The target was a DUF4275 family protein from Gammaproteobacteria.

Target sequence: MEYEIGPGEVTRIFSEAETKEIDAAWVKAYCKDKQGANIKAFRWHIFSFEKYPAVDGEEANNLYLSKNEPEYIILPNDGECAIETNQLPTECTLMDYLVFPKNMAWTMAFTHEAGWLGPYFAKHKRYEQLNRDNTLELERRMKKQKEIELAKSKGWM

Starting minibinder sequence: MPYSLQDLKQIAYLYELIRNGEASEDKVKRFNELLRKYGLTVEDMKPYKNYREVYRAVREILRRQQ

All structures and changes in binding described here were predicted by computation, and none was confirmed by measurement.

## Variant 1: L5A + A12I + K27H

The predicted verdict on L5A + A12I + K27H was a severely impaired binder relative to the template, the best design so far and here the starting sequence. In binder helix 1, L5 had rested against target T93, whereas alanine only grazed T90. I12 pressed closer to target M95, and H27 in helix 2 still met target W116. The binder shifted, losing the hydrogen bonds from its Q10 and Y13 to target A114 and E113.

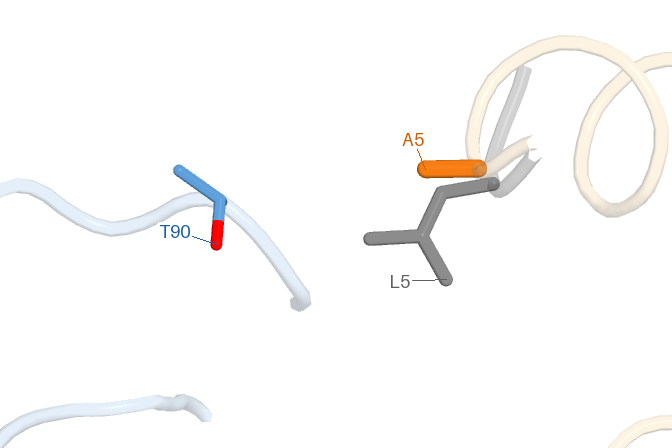
L5A near target T90, with the old binder laid onto the new pose (old side chain gray, new orange, target residues blue). Here and below, any dashes link polar atoms that lie close in one sampled model; the text follows the consensus of the predictions, so the two can differ.

## Variant 2: K27L + Y51K

In the K27L + Y51K variant, the predicted interaction was greatly weakened. Binder K27 had lain against target W116, and Y51 in helix 4 against target M95 and H112. No reliable pose emerged, but replacing an aromatic ring with a charge beside methionine was a plausible liability.

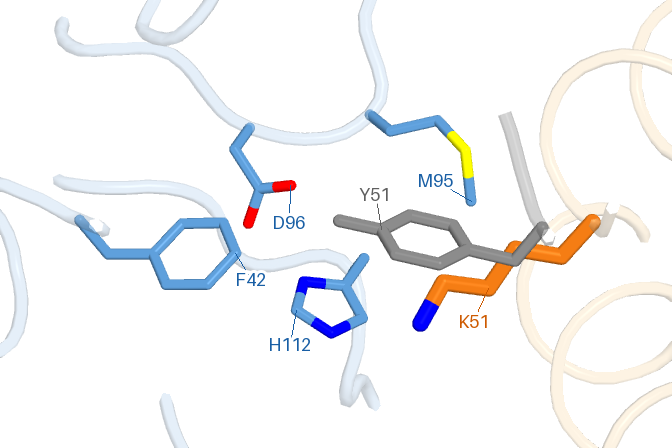
Y51K with target F42, M95, D96 and H112.

## Variant 3: Y55F + R59Q

Y55F + R59Q was predicted to bind less well. In binder helix 4, F55 kept the tyrosine's packing on target T93 and M95 but lacked the hydroxyl that had bonded to the T93 backbone. R59 had also leaned on T93, whereas glutamine merely brushed it and target E4. New contacts, including a salt bridge from binder R63 to E4, apparently did not compensate.

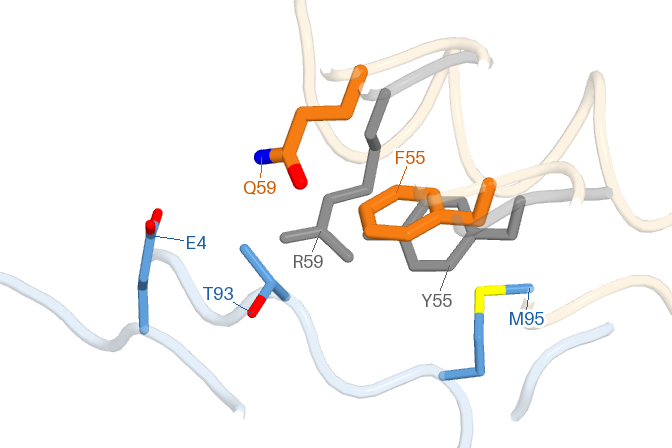
Y55F + R59Q with target E4, T93 and M95.

## Variant 4: L5Y + K27R + Y55K

The computed effect of L5Y + K27R + Y55K on binding was strongly negative. Binder L5 and Y55 had both contacted target T93, and K27 had contacted target W116. The variant could not be placed with confidence. Lysine at binder position 55 may have been a poor substitute for a ring covering target T93 and M95.

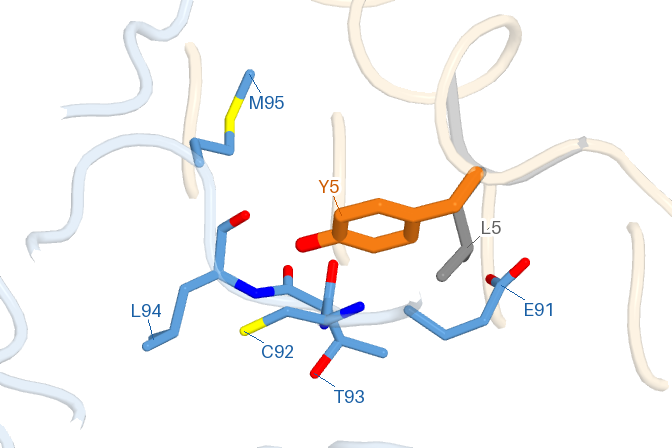
L5Y, laid onto the earlier pose, with target E91, C92, T93, L94 and M95.

## Variant 5: L5F + R52P + Y55K

L5F + R52P + Y55K was judged a much poorer binder in the predictions, and its pose was uncertain. Besides altering both binder L5 and Y55 beside target T93, it removed the salt bridge from binder R52 to target D78. Proline, which lacks a backbone amide hydrogen, could also have distorted helix 4.

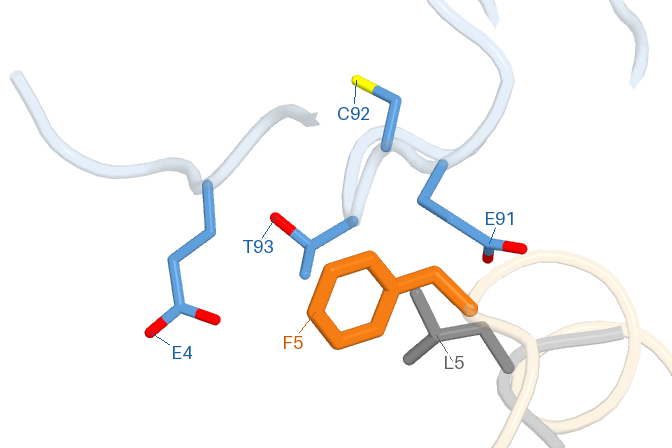
L5F with target E4, E91, C92 and T93.

## Variant 6: K9R + Y51N + Y55R

With K9R + Y51N + Y55R, the modelled interaction weakened sharply. Binder K9 had hydrogen-bonded to the backbone of target C92 and L94, and it had joined Y51 and Y55 in packing around target M95. No dependable pose remained. Exchanging both rings for polar side chains probably deprived that methionine of a suitable environment.

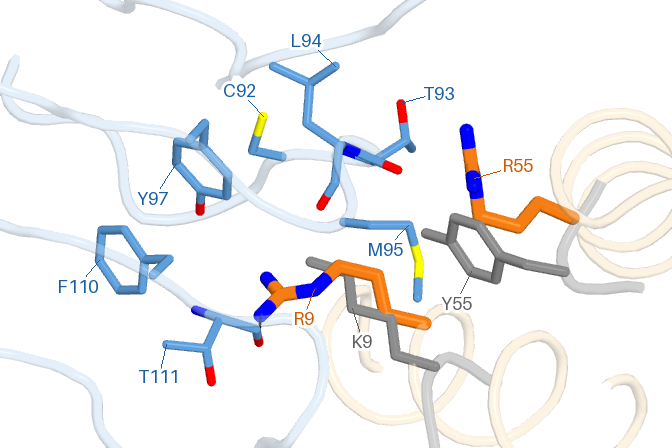
K9R + Y55R with target C92, T93, L94, M95, Y97, F110 and T111.

## Variant 7: Q10R + R59A

For Q10R + R59A, much worse binding was expected. Binder Q10 had hydrogen-bonded to the backbone of target A114 while lying against W116, and binder R59 had touched target T93. The binding mode became uncertain. Arginine may have been too long to reproduce the glutamine's bond, and alanine too short to reach T93.

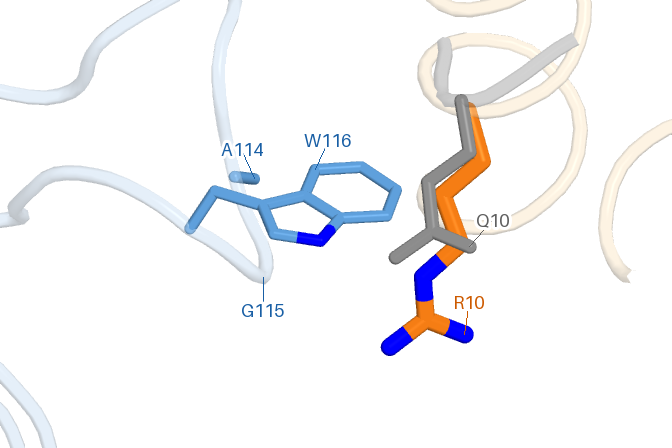
Q10R, laid onto the earlier pose, with target A114, G115 and W116.

## Variant 8: K9R + Q10K

K9R + Q10K had a large negative effect on predicted binding and yielded no trustworthy pose. Both binder positions had donated hydrogen bonds to the target backbone, K9 at C92 and L94 and Q10 at A114. The replacements were also donors, which suggested that length and geometry mattered as well as bonding capacity.

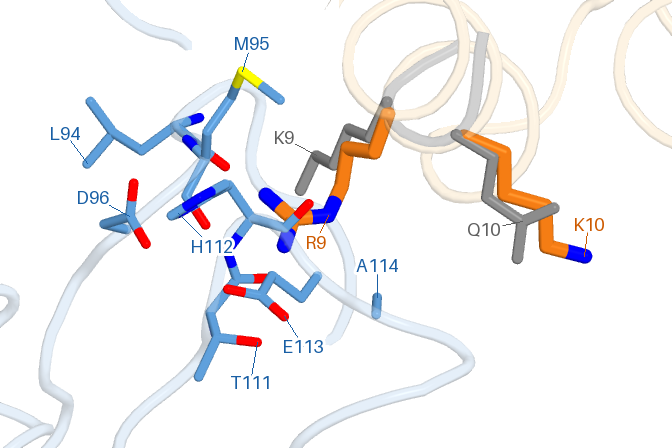
K9R + Q10K, laid onto the earlier pose, with target L94, M95, D96, T111, H112, E113 and A114.

## Variant 9: L14V + Y55F

The predicted verdict on L14V + Y55F was an improved binder. The smaller V14 in helix 1 still met target W116, and F55 still covered target T93 and M95 without the hydrogen bond. Elsewhere, binder L5 reached target E91, Y51 bonded to target H112, and R59 formed a salt bridge with target E4.

Y55F had also appeared in variant 3, so the different outcome could have reflected V14, the retained R59, or both. The hydroxyl at position 55 was dispensable in this setting. This variant became the template.

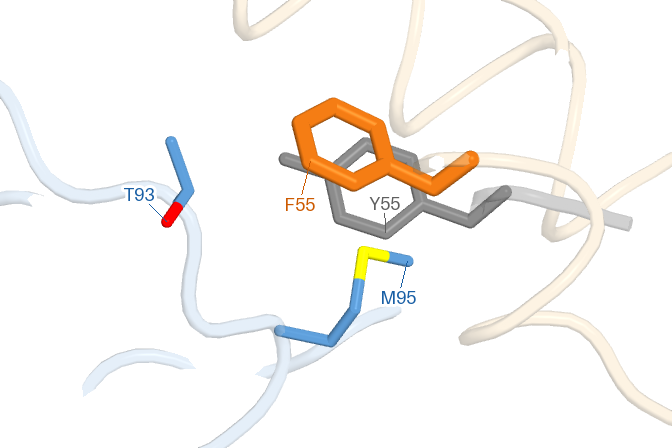
Y55F with target T93 and M95.

## Variant 10: K9L + Y13P + R56Q

In the K9L + Y13P + R56Q variant, the computed interaction was far weaker, with no settled pose. Leucine could not supply binder K9's hydrogen bonds. Proline threatened helix 1 and removed Y13, which had packed against target H112, E113 and W116 and bonded to E113. Binder R56 had only skimmed target E2 and E80, making it a less likely cause.

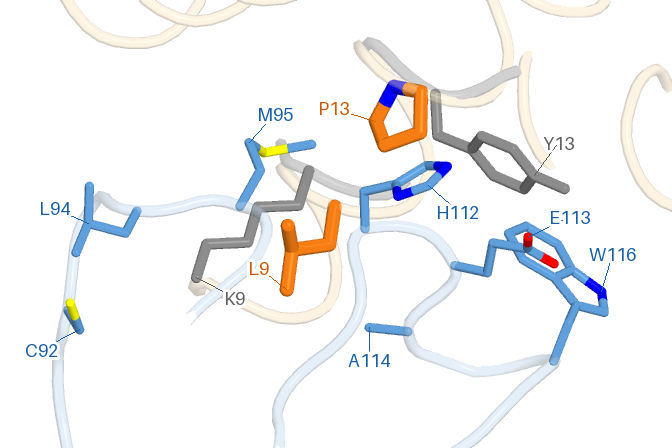
K9L + Y13P, laid onto the earlier pose, with target C92, L94, M95, H112, E113, A114 and W116.

## Variant 11: N20K + Y51M + R52K

Better binding was predicted for N20K + Y51M + R52K. Binder M51 preserved packing on target M95 and H112 while giving up the tyrosine's hydrogen bonds to D96 and H112. Binder R52 had packed on target D78 and M95 and paired with D78, whereas K52 formed salt bridges with both D78 and E80. Position 20 had no persistent target contact before or after.

Binder K9 gained packing on target T93 as R59 lost it, and binder R63 paired with target E4. A flexible nonpolar side chain and broader charge pairing may have helped, although no substitution was tested alone. This variant became the template.

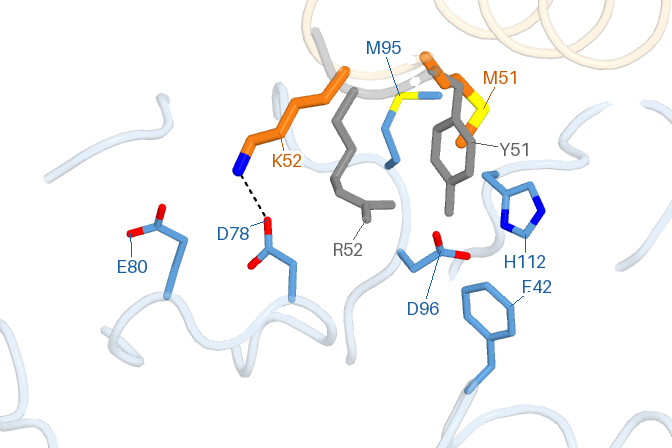
Y51M + R52K with target F42, D78, E80, M95, D96 and H112.

## Variant 12: L5W + Q10K + R30F

The expected effect of L5W + Q10K + R30F on binding was strongly unfavorable. Binder W5 kept the leucine's contacts with target E91, C92 and T93, and F30 in helix 2 met target W116 as arginine had. K10 lay along target A114, G115 and W116 without the glutamine's backbone bond. Binder Q6, K9 and F55 lost packing on target A114, T93 and M95, respectively, suggesting a poorer overall fit.

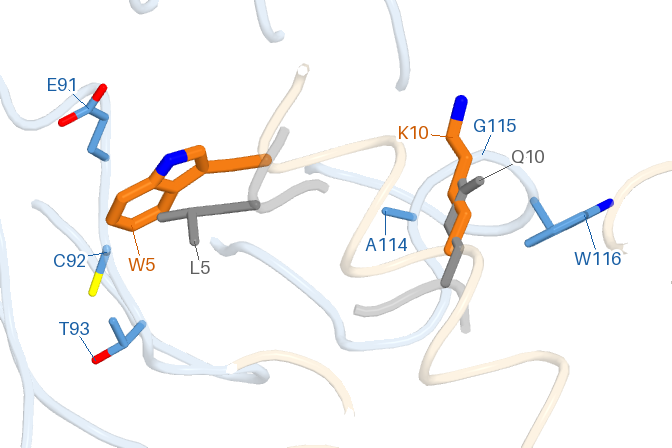
L5W + Q10K with target E91, C92, T93, A114, G115 and W116.

## Variant 13: L5N + Y13R

L5N + Y13R was assessed computationally as a greatly impaired binder. N5 traded the leucine's packing for a hydrogen bond to target E91. R13 kept the tyrosine's neighbors and formed a salt bridge with target E113. However, binder K9 left the backbone of target C92 and L94 for that of M95 and T111. The new polar contacts apparently did not make up for this rearrangement.

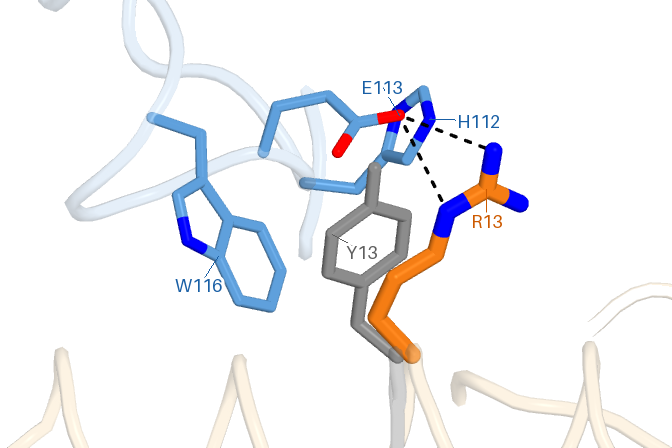
Y13R with target H112, E113 and W116.

## Variant 14: K9M + Y13A + R30I

With K9M + Y13A + R30I, the predicted interaction deteriorated greatly, and no pose was convincing. Methionine resembled binder K9 in shape but lacked the amino group that had bonded to the target backbone. Alanine removed the ring spanning target H112, E113 and W116, probably a greater loss than the change at binder R30, another neighbor of W116.

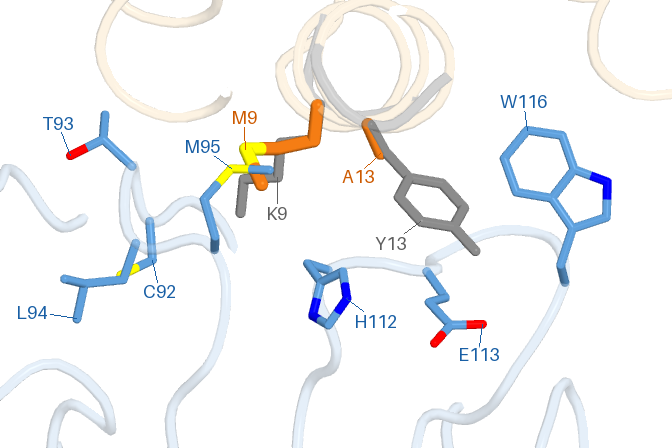
K9M + Y13A, laid onto the earlier pose, with target C92, T93, L94, M95, H112, E113 and W116.

## Variant 15: D26A + K27R + F55P

D26A + K27R + F55P was predicted to bind far less well and could not be positioned reliably. In binder helix 2, D26 had grazed target W116 and K27 had rested on it. F55P was the most obvious suspect, since it removed the ring over target T93 and M95 and put proline into helix 4.

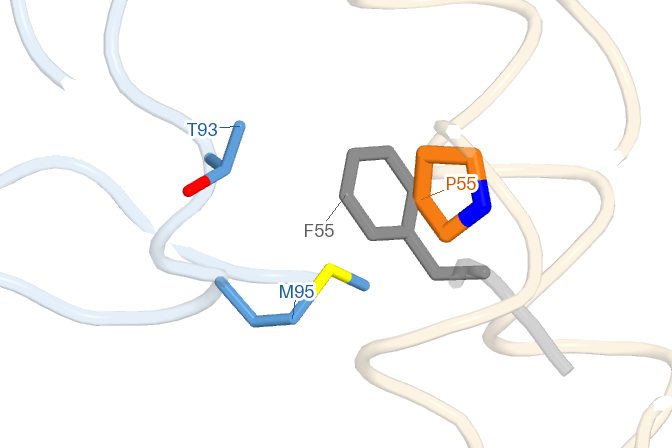
F55P with target T93 and M95.

## Variant 16: L5Y + Y13F + R30E

The modelled effect of L5Y + Y13F + R30E on binding was markedly negative. Binder Y5 touched target E91 and C92 but no longer T93. F13 retained the tyrosine's packing without its bond to target E113, and E30 still met target W116. Binder Q10 lost its bond to target A114 and its contact with W116. These losses seemed to outweigh new links from binder R56 to target E4 and T93.

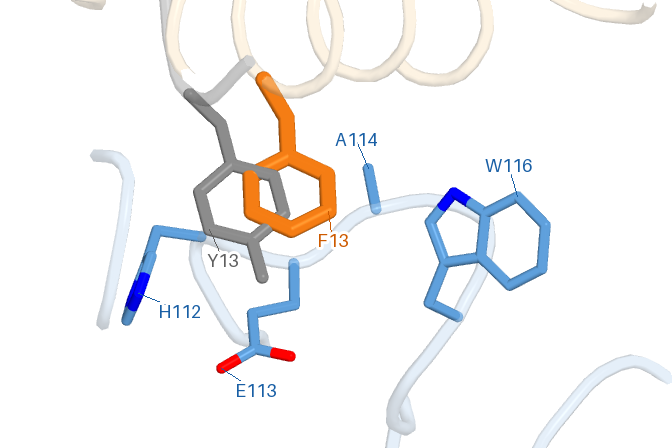
Y13F with target H112, E113, A114 and W116.

## Variant 17: D26E + R30V

The predicted verdict on D26E + R30V was a roughly equivalent binder. The longer E26 hydrogen-bonded to target W116, which aspartate had scarcely reached. V30 preserved the arginine's packing on that tryptophan, and binder R59 regained contact with target T93. The added contacts brought no clear advantage, and the template was retained.

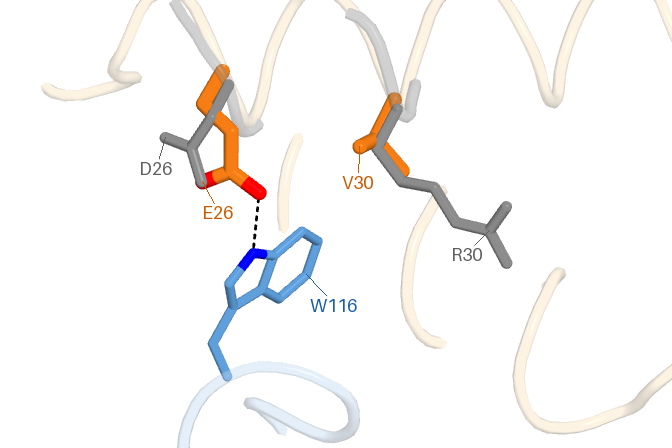
D26E + R30V with target W116.

## Variant 18: K9G + K27R

In the K9G + K27R variant, the predicted interaction was severely weakened, leaving the pose unresolved. Glycine removed the side chain that had bonded to target C92 and L94 and packed on T93 and M95, and it may have loosened helix 1. A contribution from K27R, beside target W116, could not be excluded.

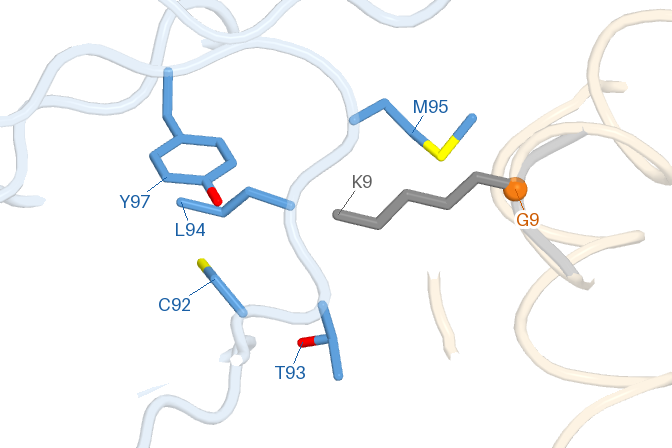
K9G, laid onto the earlier pose, with target C92, T93, L94, M95 and Y97.

## The final design and the target's preferences

The best design was variant 11, which carried L14V + N20K + Y51M + R52K + Y55F. It was predicted to bind far better than the starting minibinder, with a confidently modelled interface.

Final sequence: MPYSLQDLKQIAYVYELIRKGEASEDKVKRFNELLRKYGLTVEDMKPYKNMKEVFRAVREILRRQQ

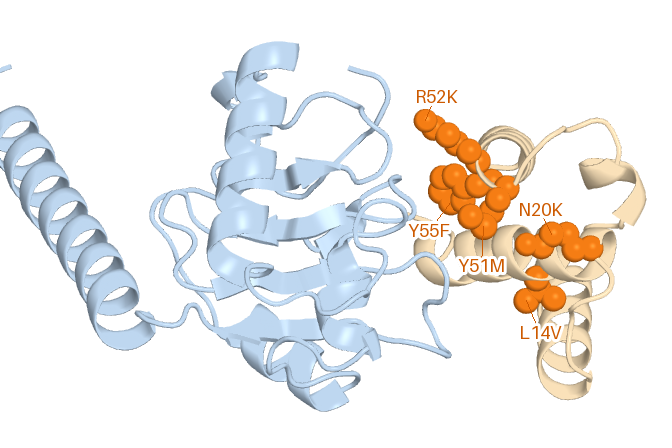
The whole final complex, with the target pale blue, the binder pale orange and side chains that differ from the start as orange spheres.

Because substitutions always came in groups, preferences at single positions remained inferences. In binder helix 1, the predictions favored K9 for the backbone of target C92 and L94, Q10 for the backbone of A114, and Y13 for packing on H112, E113 and W116 with a hydrogen bond to E113. They also favored the medium-sized, nonpolar L5 against target E91 to T93. Every variant altering one of these positions was predicted to fare far worse.

Target W116 was further enclosed by binder V14, K27 and R30. Valine was tolerated at position 30 alongside E26, whereas K27 was replaced only in variants predicted to be much poorer.

In binder helix 4, the predictions favored nonpolar M51 and F55 around target M95, with no need for the original tyrosine hydroxyls. They also favored positive charges facing the target's acidic loops: K52 for D78 and E80, and R59 and R63 for E4. They argued against proline in the contacting helices, charged or small polar residues at binder positions 51 and 55, and new contacts gained at the expense of helix 1's hydrogen bonds to the target backbone.